Engineer: How does a small protein cover a row of greasy helical side chains while accommodating the charges along their edges? The target is Mediator of RNA polymerase II transcription subunit 22.

Target sequence: MQRSLPQNKEALLKSYTTRLKEDVKSMLENFEEIIKLAKVENESQLNRMTQIEQDTFEMQVRAANIVRAGESLMKLVSDIKQYLILNDFPSVNEAITQNSKLFRTKQQECDQKLMSLRDDIAADLYDLEDEYFTSIYK

Starting minibinder: RELLSRFQFDDSGDDGSIISDIRRALDFLVDQSEEFLEEFPGRLAERLFQFVRSIKEIFDQTF

The predicted pose of the binder on its target:
């Protein structure tokens, strides 16, 4: 069993691809729910602010779920790259080194986008409070 | 209608088609998030589009 490296590698790769498929399905499901919430908000044009606040909060929760699924997907991609590195192909090792530098740059961009998303959620909640106070004047 | 029901994964079981199906799903997500941003402009829509696009770029560089 341990000596059947090709079978072990095939099972591991199949497990990774199955989990990648599950992560993408989760992203699609949560994005579909966000679209549904946005369409209801536009159609209703509700006068009730509590309903608008509830729908906005649910959209933010669904966006957070998409980010979690994306992080899981990025971890799986990193695991696959590390698996390829452990196979000890010298020519693959040189190519992986160049791609690893690009991959780290992309990871840093995604991390910055995650931090910006957290900041924007806090700012969006603050802006909603300002709009609420302004409508009270009217 | 429901976007998930309109998009079908190919369940043929071919390993090469699984990666191709995931790539197509990510392309679909990028396209849909861009359309969503155009229909409902806002910071959330912008961030979702940029995030999904970054995920697809990482996937394409790996596969």
């Amino acid at each position: 069993m341990q000596r059947s490296l090709p079978q072990n590698k095939e099972a591991l790769l199949k497990s990774y691809t199955t989990r990648l498929k599950e992560d993408v399905k989760s992203m699609l499901e949560n994005f579909e729910e966000i679209i549904k919430l946005a369409k209801v908000e536009n159609e209703s044009q509700l006068n009730r602010m509590t309903q608008i606040e509830q729908d906005t909060f649910e959209m933010q929760v669904r966006a957070a779920n998409i980010v979690r699924a994306g992080e899981s997907l990025m971890k799986l991609v990193s695991d696959i790259k590390q698996y390829l590195i452990l196979n000890d192909f010298p020519s693959v090792n040189e190519a992986i080194t160049q791609n690893s530098k690009l991959f780290r740059t992309k990871q840093q961009e995604c991390d910055q986008k995650l931090m910006s998303l957290r900041d924007d959620i806090a700012a969006d909640l603050y802006d909603l409070e300002d709009e609420y106070f302004t409508s009270i004047y009217k | 209608r429901e976007l998930l029901s309109r998009f079908q994964f190919d369940d043929s079981g071919d390993d090469g088609s699984i990666i191709s199906d995931i790539r197509r799903a990510l392309d679909f997500l990028v396209d849909q998030s861009e359309e969503f941003l155009e229909e409902f402009p806002g910071r959330l829509a912008e961030r979702l589009f940029q995030f999904v696009r970054s995920i697809k770029e990482i996937f394409d560089q790996t596969f």

Analyst: Every structure and binding change here is a computational prediction, with nothing measured. Each trial is compared with the parent, the best design so far.

Engineer: What does R1S do? Binder R1 has no steady target contact.

Analyst: It greatly outperforms the start in silico and becomes the parent. S1 hydrogen-bonds to target E32, as does the backbone of binder E2. The small polar residue probably helps the terminus settle against that glutamate.

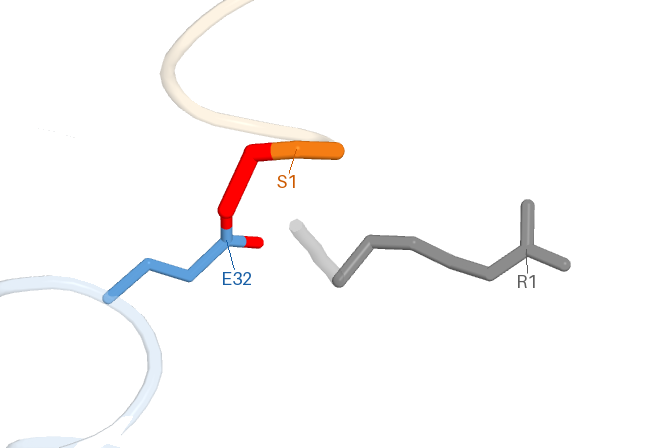
R1S near target E32, with the old binder laid onto the new pose, the old side chain gray, the new one orange and target residues blue. The close-ups each come from a single predicted structure, whose polar contacts are dashed; only those that persist from model to model count as bonds in the text.

Engineer: And F51M+F59Y, in helix 3? F51 touches target I66, V67, G70, L114 and L117, while F59 touches V77.

Analyst: The pair underperforms heavily in silico and is dropped. M51 keeps target I66, V67 and L117 and adds I121, but loses G70 and L114. Y59 still meets V77. Altered packing or a poorly accommodated hydroxyl could be responsible.

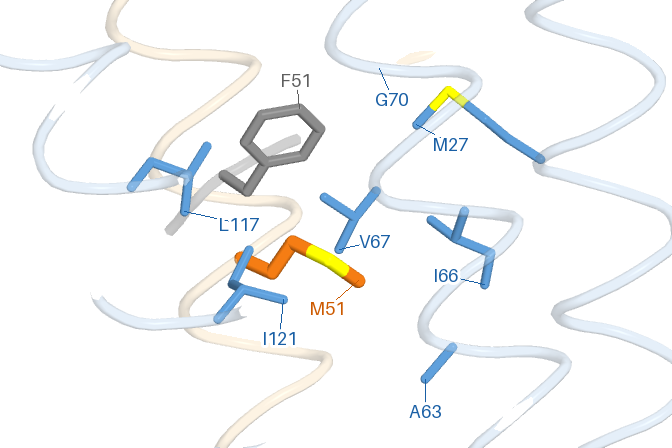
F51M among target I66, V67, G70, L117 and I121.

Engineer: What about L48W+I55L? In the same helix, L48 lies against target A63 and I66, and I55 against G70 and M74.

Analyst: This outperforms the parent in silico, so both substitutions carry forward. W48 adds target F31 and I34, while L55 keeps only M74. The broad ring may help by bridging target helices, though neither substitution is isolated.

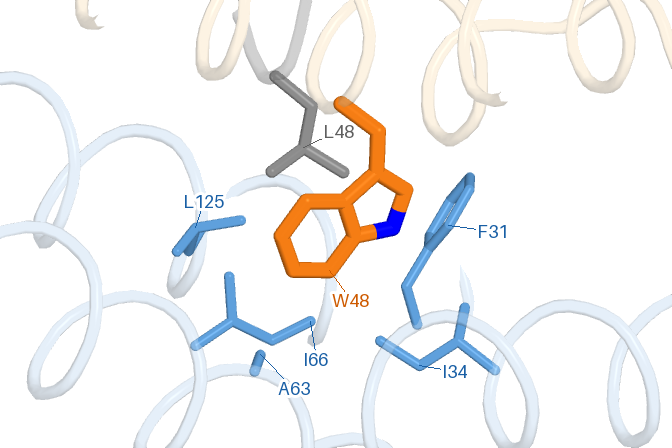
L48W with target F31, I34, A63 and I66.

Engineer: Next is E2R+F63D. E2 bonds to target E32 through its backbone, despite their like charges. Terminal F63 contacts target V77, I80, K81 and L84.

Analyst: In silico it underperforms by a wide margin, and the parent stays. R2 keeps the backbone bond, and D63 trades the ring's packing for a salt bridge to target K81. That bridge probably cannot repay uncovering a nonpolar patch, although R2 may contribute.

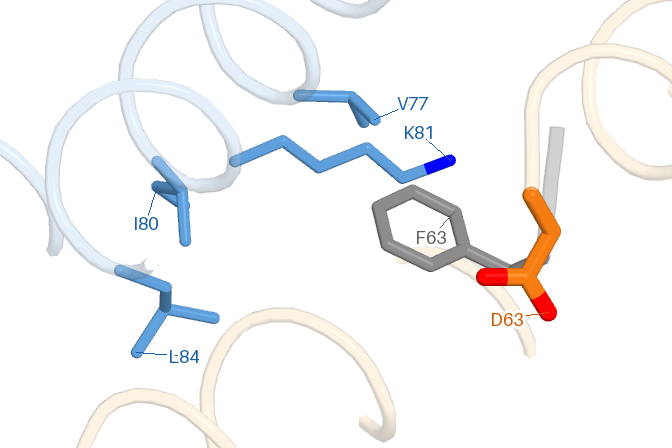
F63D beside target V77, I80, K81 and L84.

Engineer: How does E2D+F9Y fare? E2 has that backbone bond, and loop residue F9 rests on target L20, K21 and V24.

Analyst: It greatly underperforms in silico and is set aside. D2 only grazes target E32, and Y9 retains just K21. The hydroxyl may suit this greasy patch poorly, but either substitution could matter.

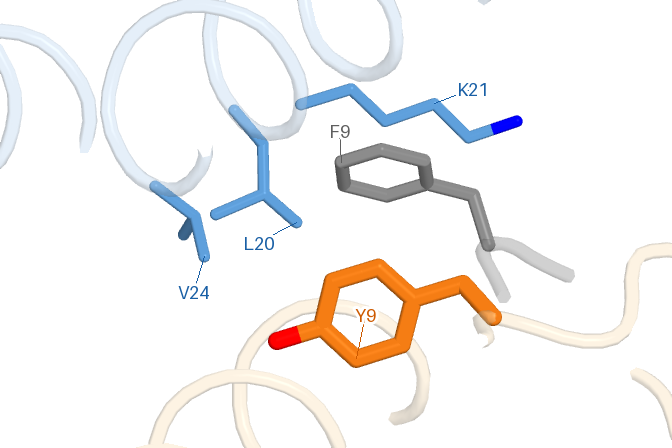
F9Y near target L20, K21 and V24.

Engineer: What about F9L alone, replacing the ring on those same three residues?

Analyst: Leucine sharply underperforms in silico, so F9 stays. L9 reaches only target L20, and binder E2 loses its backbone bond. Hydrophobicity alone seems insufficient here, with the ring's shape and reach probably mattering.

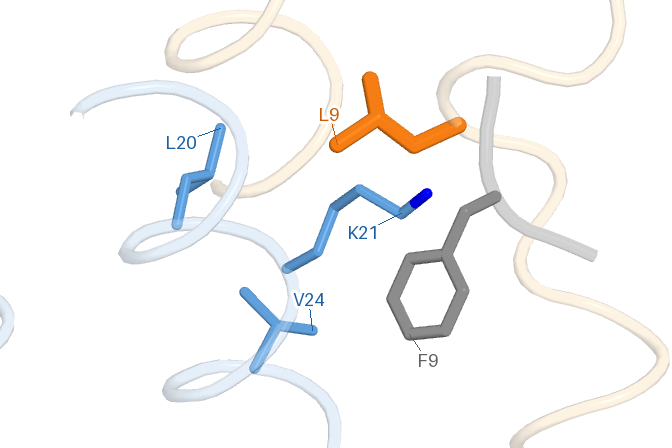
F9L near target L20, K21 and V24.

Engineer: And D15V+V52F? D15, in helix 2, touches target Y83 and L84. V52, in helix 3, has no consistent partner.

Analyst: Together they outperform the parent in silico, and both are kept. V15 meets target L13 and L84, while F52 reaches F31 and I66. Removing a charge from nonpolar surroundings and filling spare room are both plausible benefits.

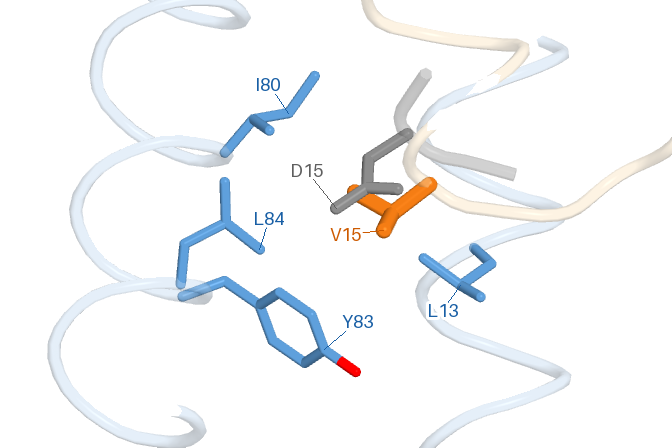
D15V among target L13, I80, Y83 and L84.

Engineer: What follows from D21M+F52Y? D21, in helix 2, contacts target L20, and F52 contacts F31 and I66.

Analyst: The result is roughly a tie in silico, leaving the parent in place. Both replacements keep the same partners, which may explain why little changes.

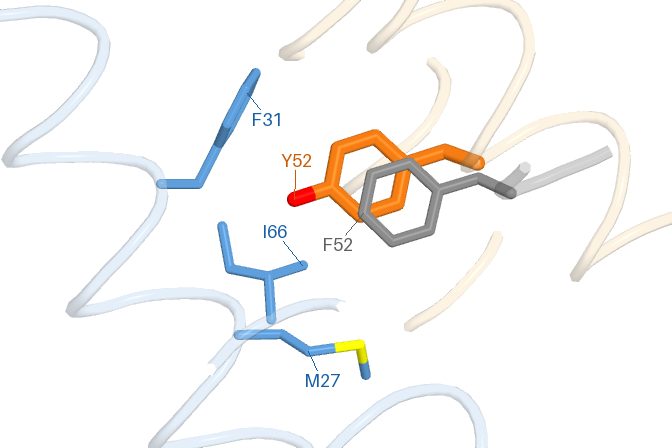
F52Y with target M27, F31 and I66.

Engineer: How about F40H+I58Q? Loop residue F40 leans on target K39, and I58, in helix 3, on M74 and C110.

Analyst: It comes out about level in silico and is not adopted. Those contacts persist, and H40 adds a hydrogen bond to target N42. Both positions appear to tolerate polar side chains.

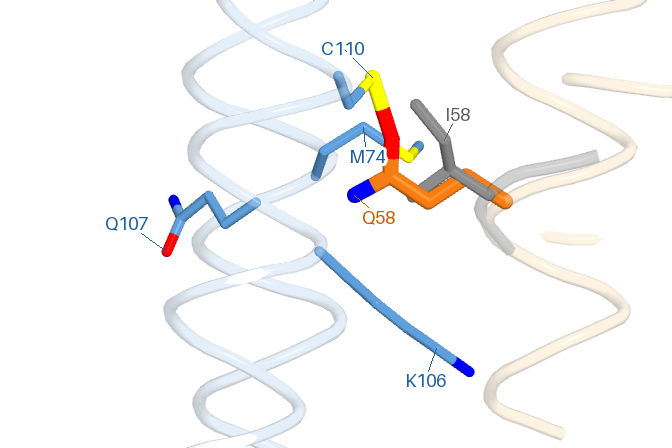
I58Q near target M74, K106, Q107 and C110.

Engineer: And L44Y? Early in helix 3, L44 touches target M59.

Analyst: Tyrosine roughly matches leucine in silico, so L44 remains. Y44 keeps target M59, adds I34, L125 and L128, and hydrogen-bonds to E129. The contacts do not explain why this brings no predicted gain.

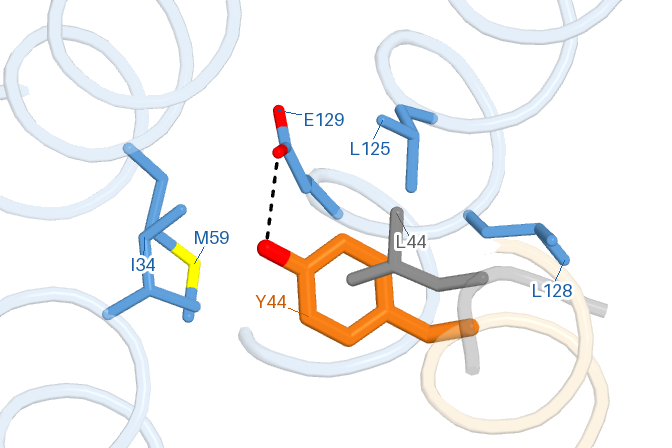
L44Y among target I34, M59, L125, L128 and E129.

Engineer: What of E2D+D11N? E2 has its backbone bond to target E32, and loop residue D11 forms a salt bridge with K21.

Analyst: Little changes in silico, and the parent holds. D2 hardly reaches target E32, while N11 hydrogen-bonds to K21, apparently an adequate replacement. Tolerance of E2D here suggests that F9Y drives the earlier paired loss, though the parents differ.

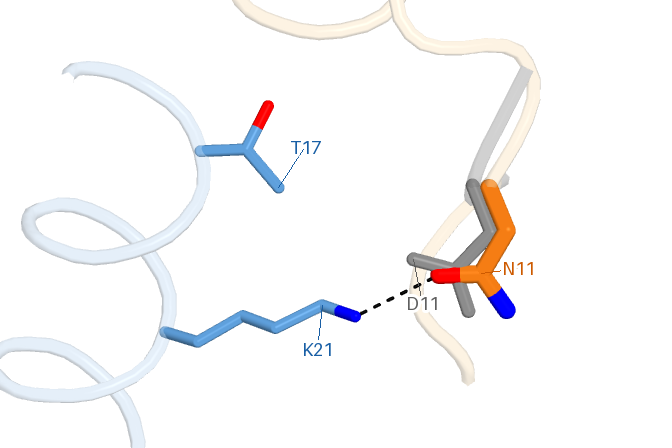
D11N beside target T17 and K21.

Engineer: What happens with I22V? In helix 2, I22 nestles against target L20, L73, L76 and V77.

Analyst: The two are about even in silico, and I22 stays. V22 retains only target L73, so the contacts alone do not account for this tolerance.

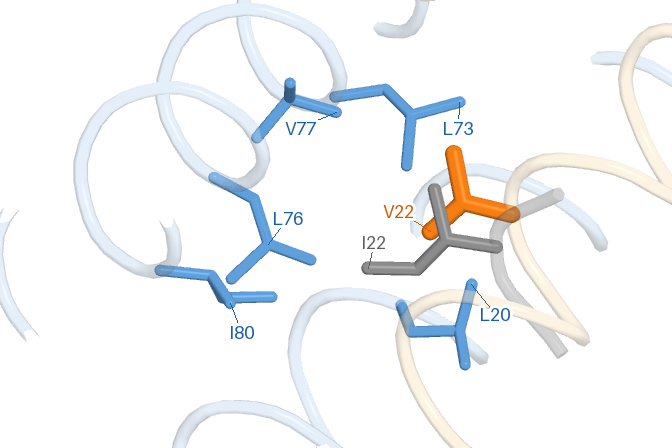
I22V among target L20, L73, L76 and V77.

Engineer: And F51L+S54V? F51 now touches target I66, V67 and L114, while nearby S54 just brushes K113 and L117.

Analyst: The pair performs much like the parent in silico and is not kept. Both new side chains meet target L117. Position 51 can evidently do without a ring here, perhaps because V54 compensates.

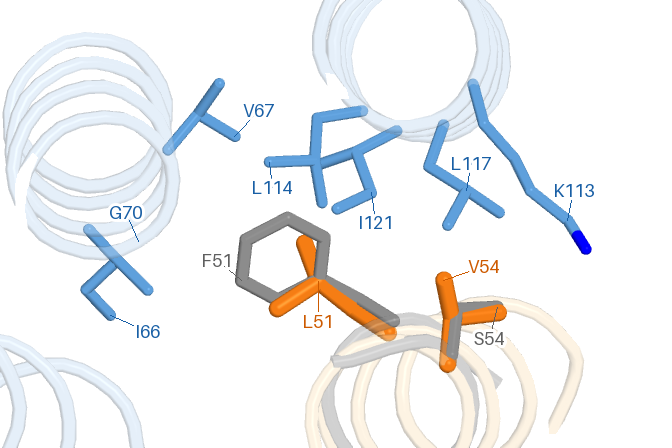
F51L+S54V with target I66, V67, K113, L114 and L117.

Engineer: How about F9E+F63W? F9 covers target L20, K21 and V24, and F63 covers V77, I80, K81 and L84.

Analyst: This underperforms in silico and is dropped. W63 keeps all four partners, but E9 touches only target K21. Lost nonpolar packing at position 9 would fit the other variants there, although tryptophan may also carry a cost.

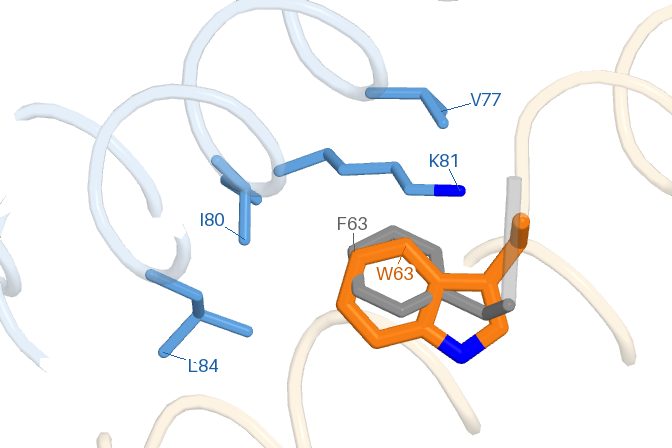
F63W beside target V77, I80, K81 and L84.

Engineer: What about L29V+S33V, in helix 2? L29 contacts target M27 and L28, and S33 contacts F31.

Analyst: There is no clear difference in silico, so neither carries forward. V29 keeps only target L28, and V33 stays on F31. The effects may be small or may offset each other.

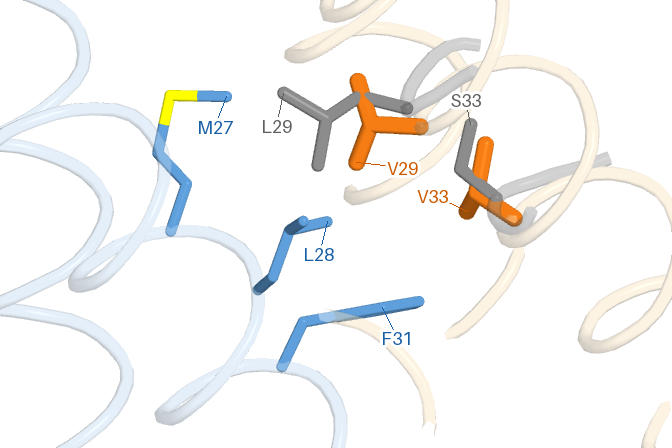
L29V+S33V near target M27, L28 and F31.

Engineer: And W48L+I58S? W48 spans target F31, I34, A63, I66 and I121, while I58 meets M74 and C110.

Analyst: It roughly ties in silico, and the parent is retained. L48 still reaches target F31, I34 and I66, and S58 keeps C110. Tryptophan thus seems dispensable in this setting, possibly because binder F52 also covers that patch.

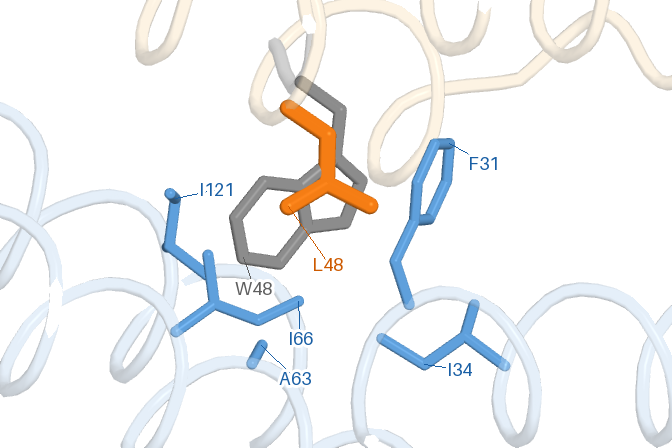
W48L among target F31, I34, A63, I66 and I121.

Engineer: What does L3N+L4I do in helix 1? L3 touches target L28 and E32, with a backbone bond to the latter. L4 touches K25 and E29.

Analyst: The variant is about on par in silico and is not adopted. N3 still touches target E32 but loses the bond and L28. I4 meets L28 and E29, perhaps taking over some of its neighbour's packing.

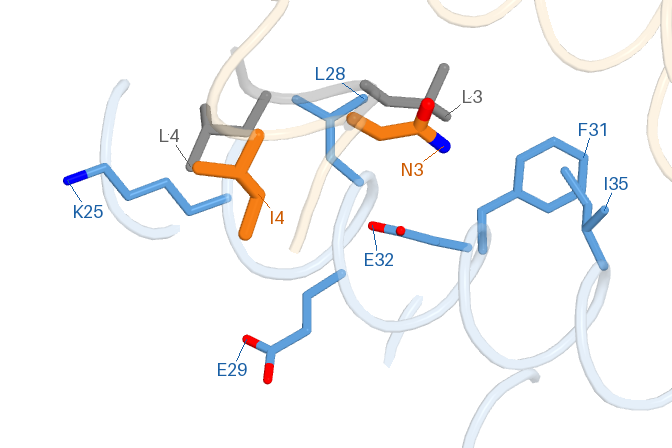
L3N+L4I with target K25, L28, E29 and E32.

Engineer: Which design ranks highest overall?

Analyst: The one carrying R1S+D15V+L48W+V52F+I55L. It greatly outperforms the start in silico, and its interface is confidently predicted.

Final sequence: SELLSRFQFDDSGDVGSIISDIRRALDFLVDQSEEFLEEFPGRLAERWFQFFRSLKEIFDQTF

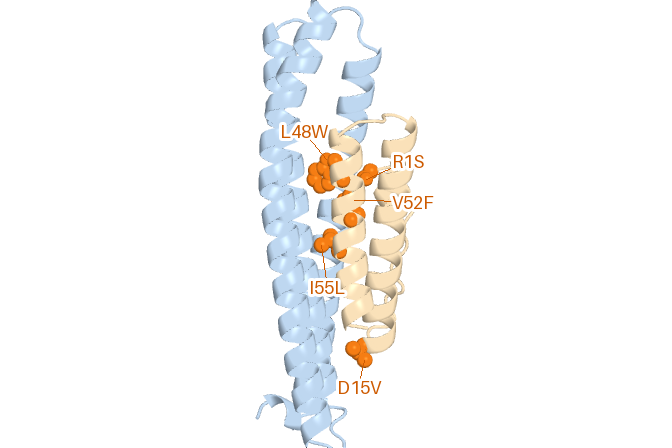
The whole final complex, with the target pale blue, the binder pale orange and side chains that differ from the start as orange spheres.

Engineer: So what does this target want from a binder?

Analyst: The predictions favor broad nonpolar coverage with polar contacts at the edges. Single substitutions give the clearest support for serine at binder position 1, bonding to target E32, and phenylalanine at 9, covering target L20, K21 and V24.

Paired trials favor V15 with F52, and W48 with L55, though leucine can serve at 48. They also suggest an aromatic residue at 63 against target V77, I80 and L84, and a hydrophobic one at 51. Binder positions 40 and 58 accept polar side chains.

The predictions argue against replacing F9, or introducing F51M+F59Y or E2R+F63D. Extra contacts alone, as with Y44, need not improve predicted binding, so preserve the fit of the rings at 9 and 63 before adding bulk elsewhere.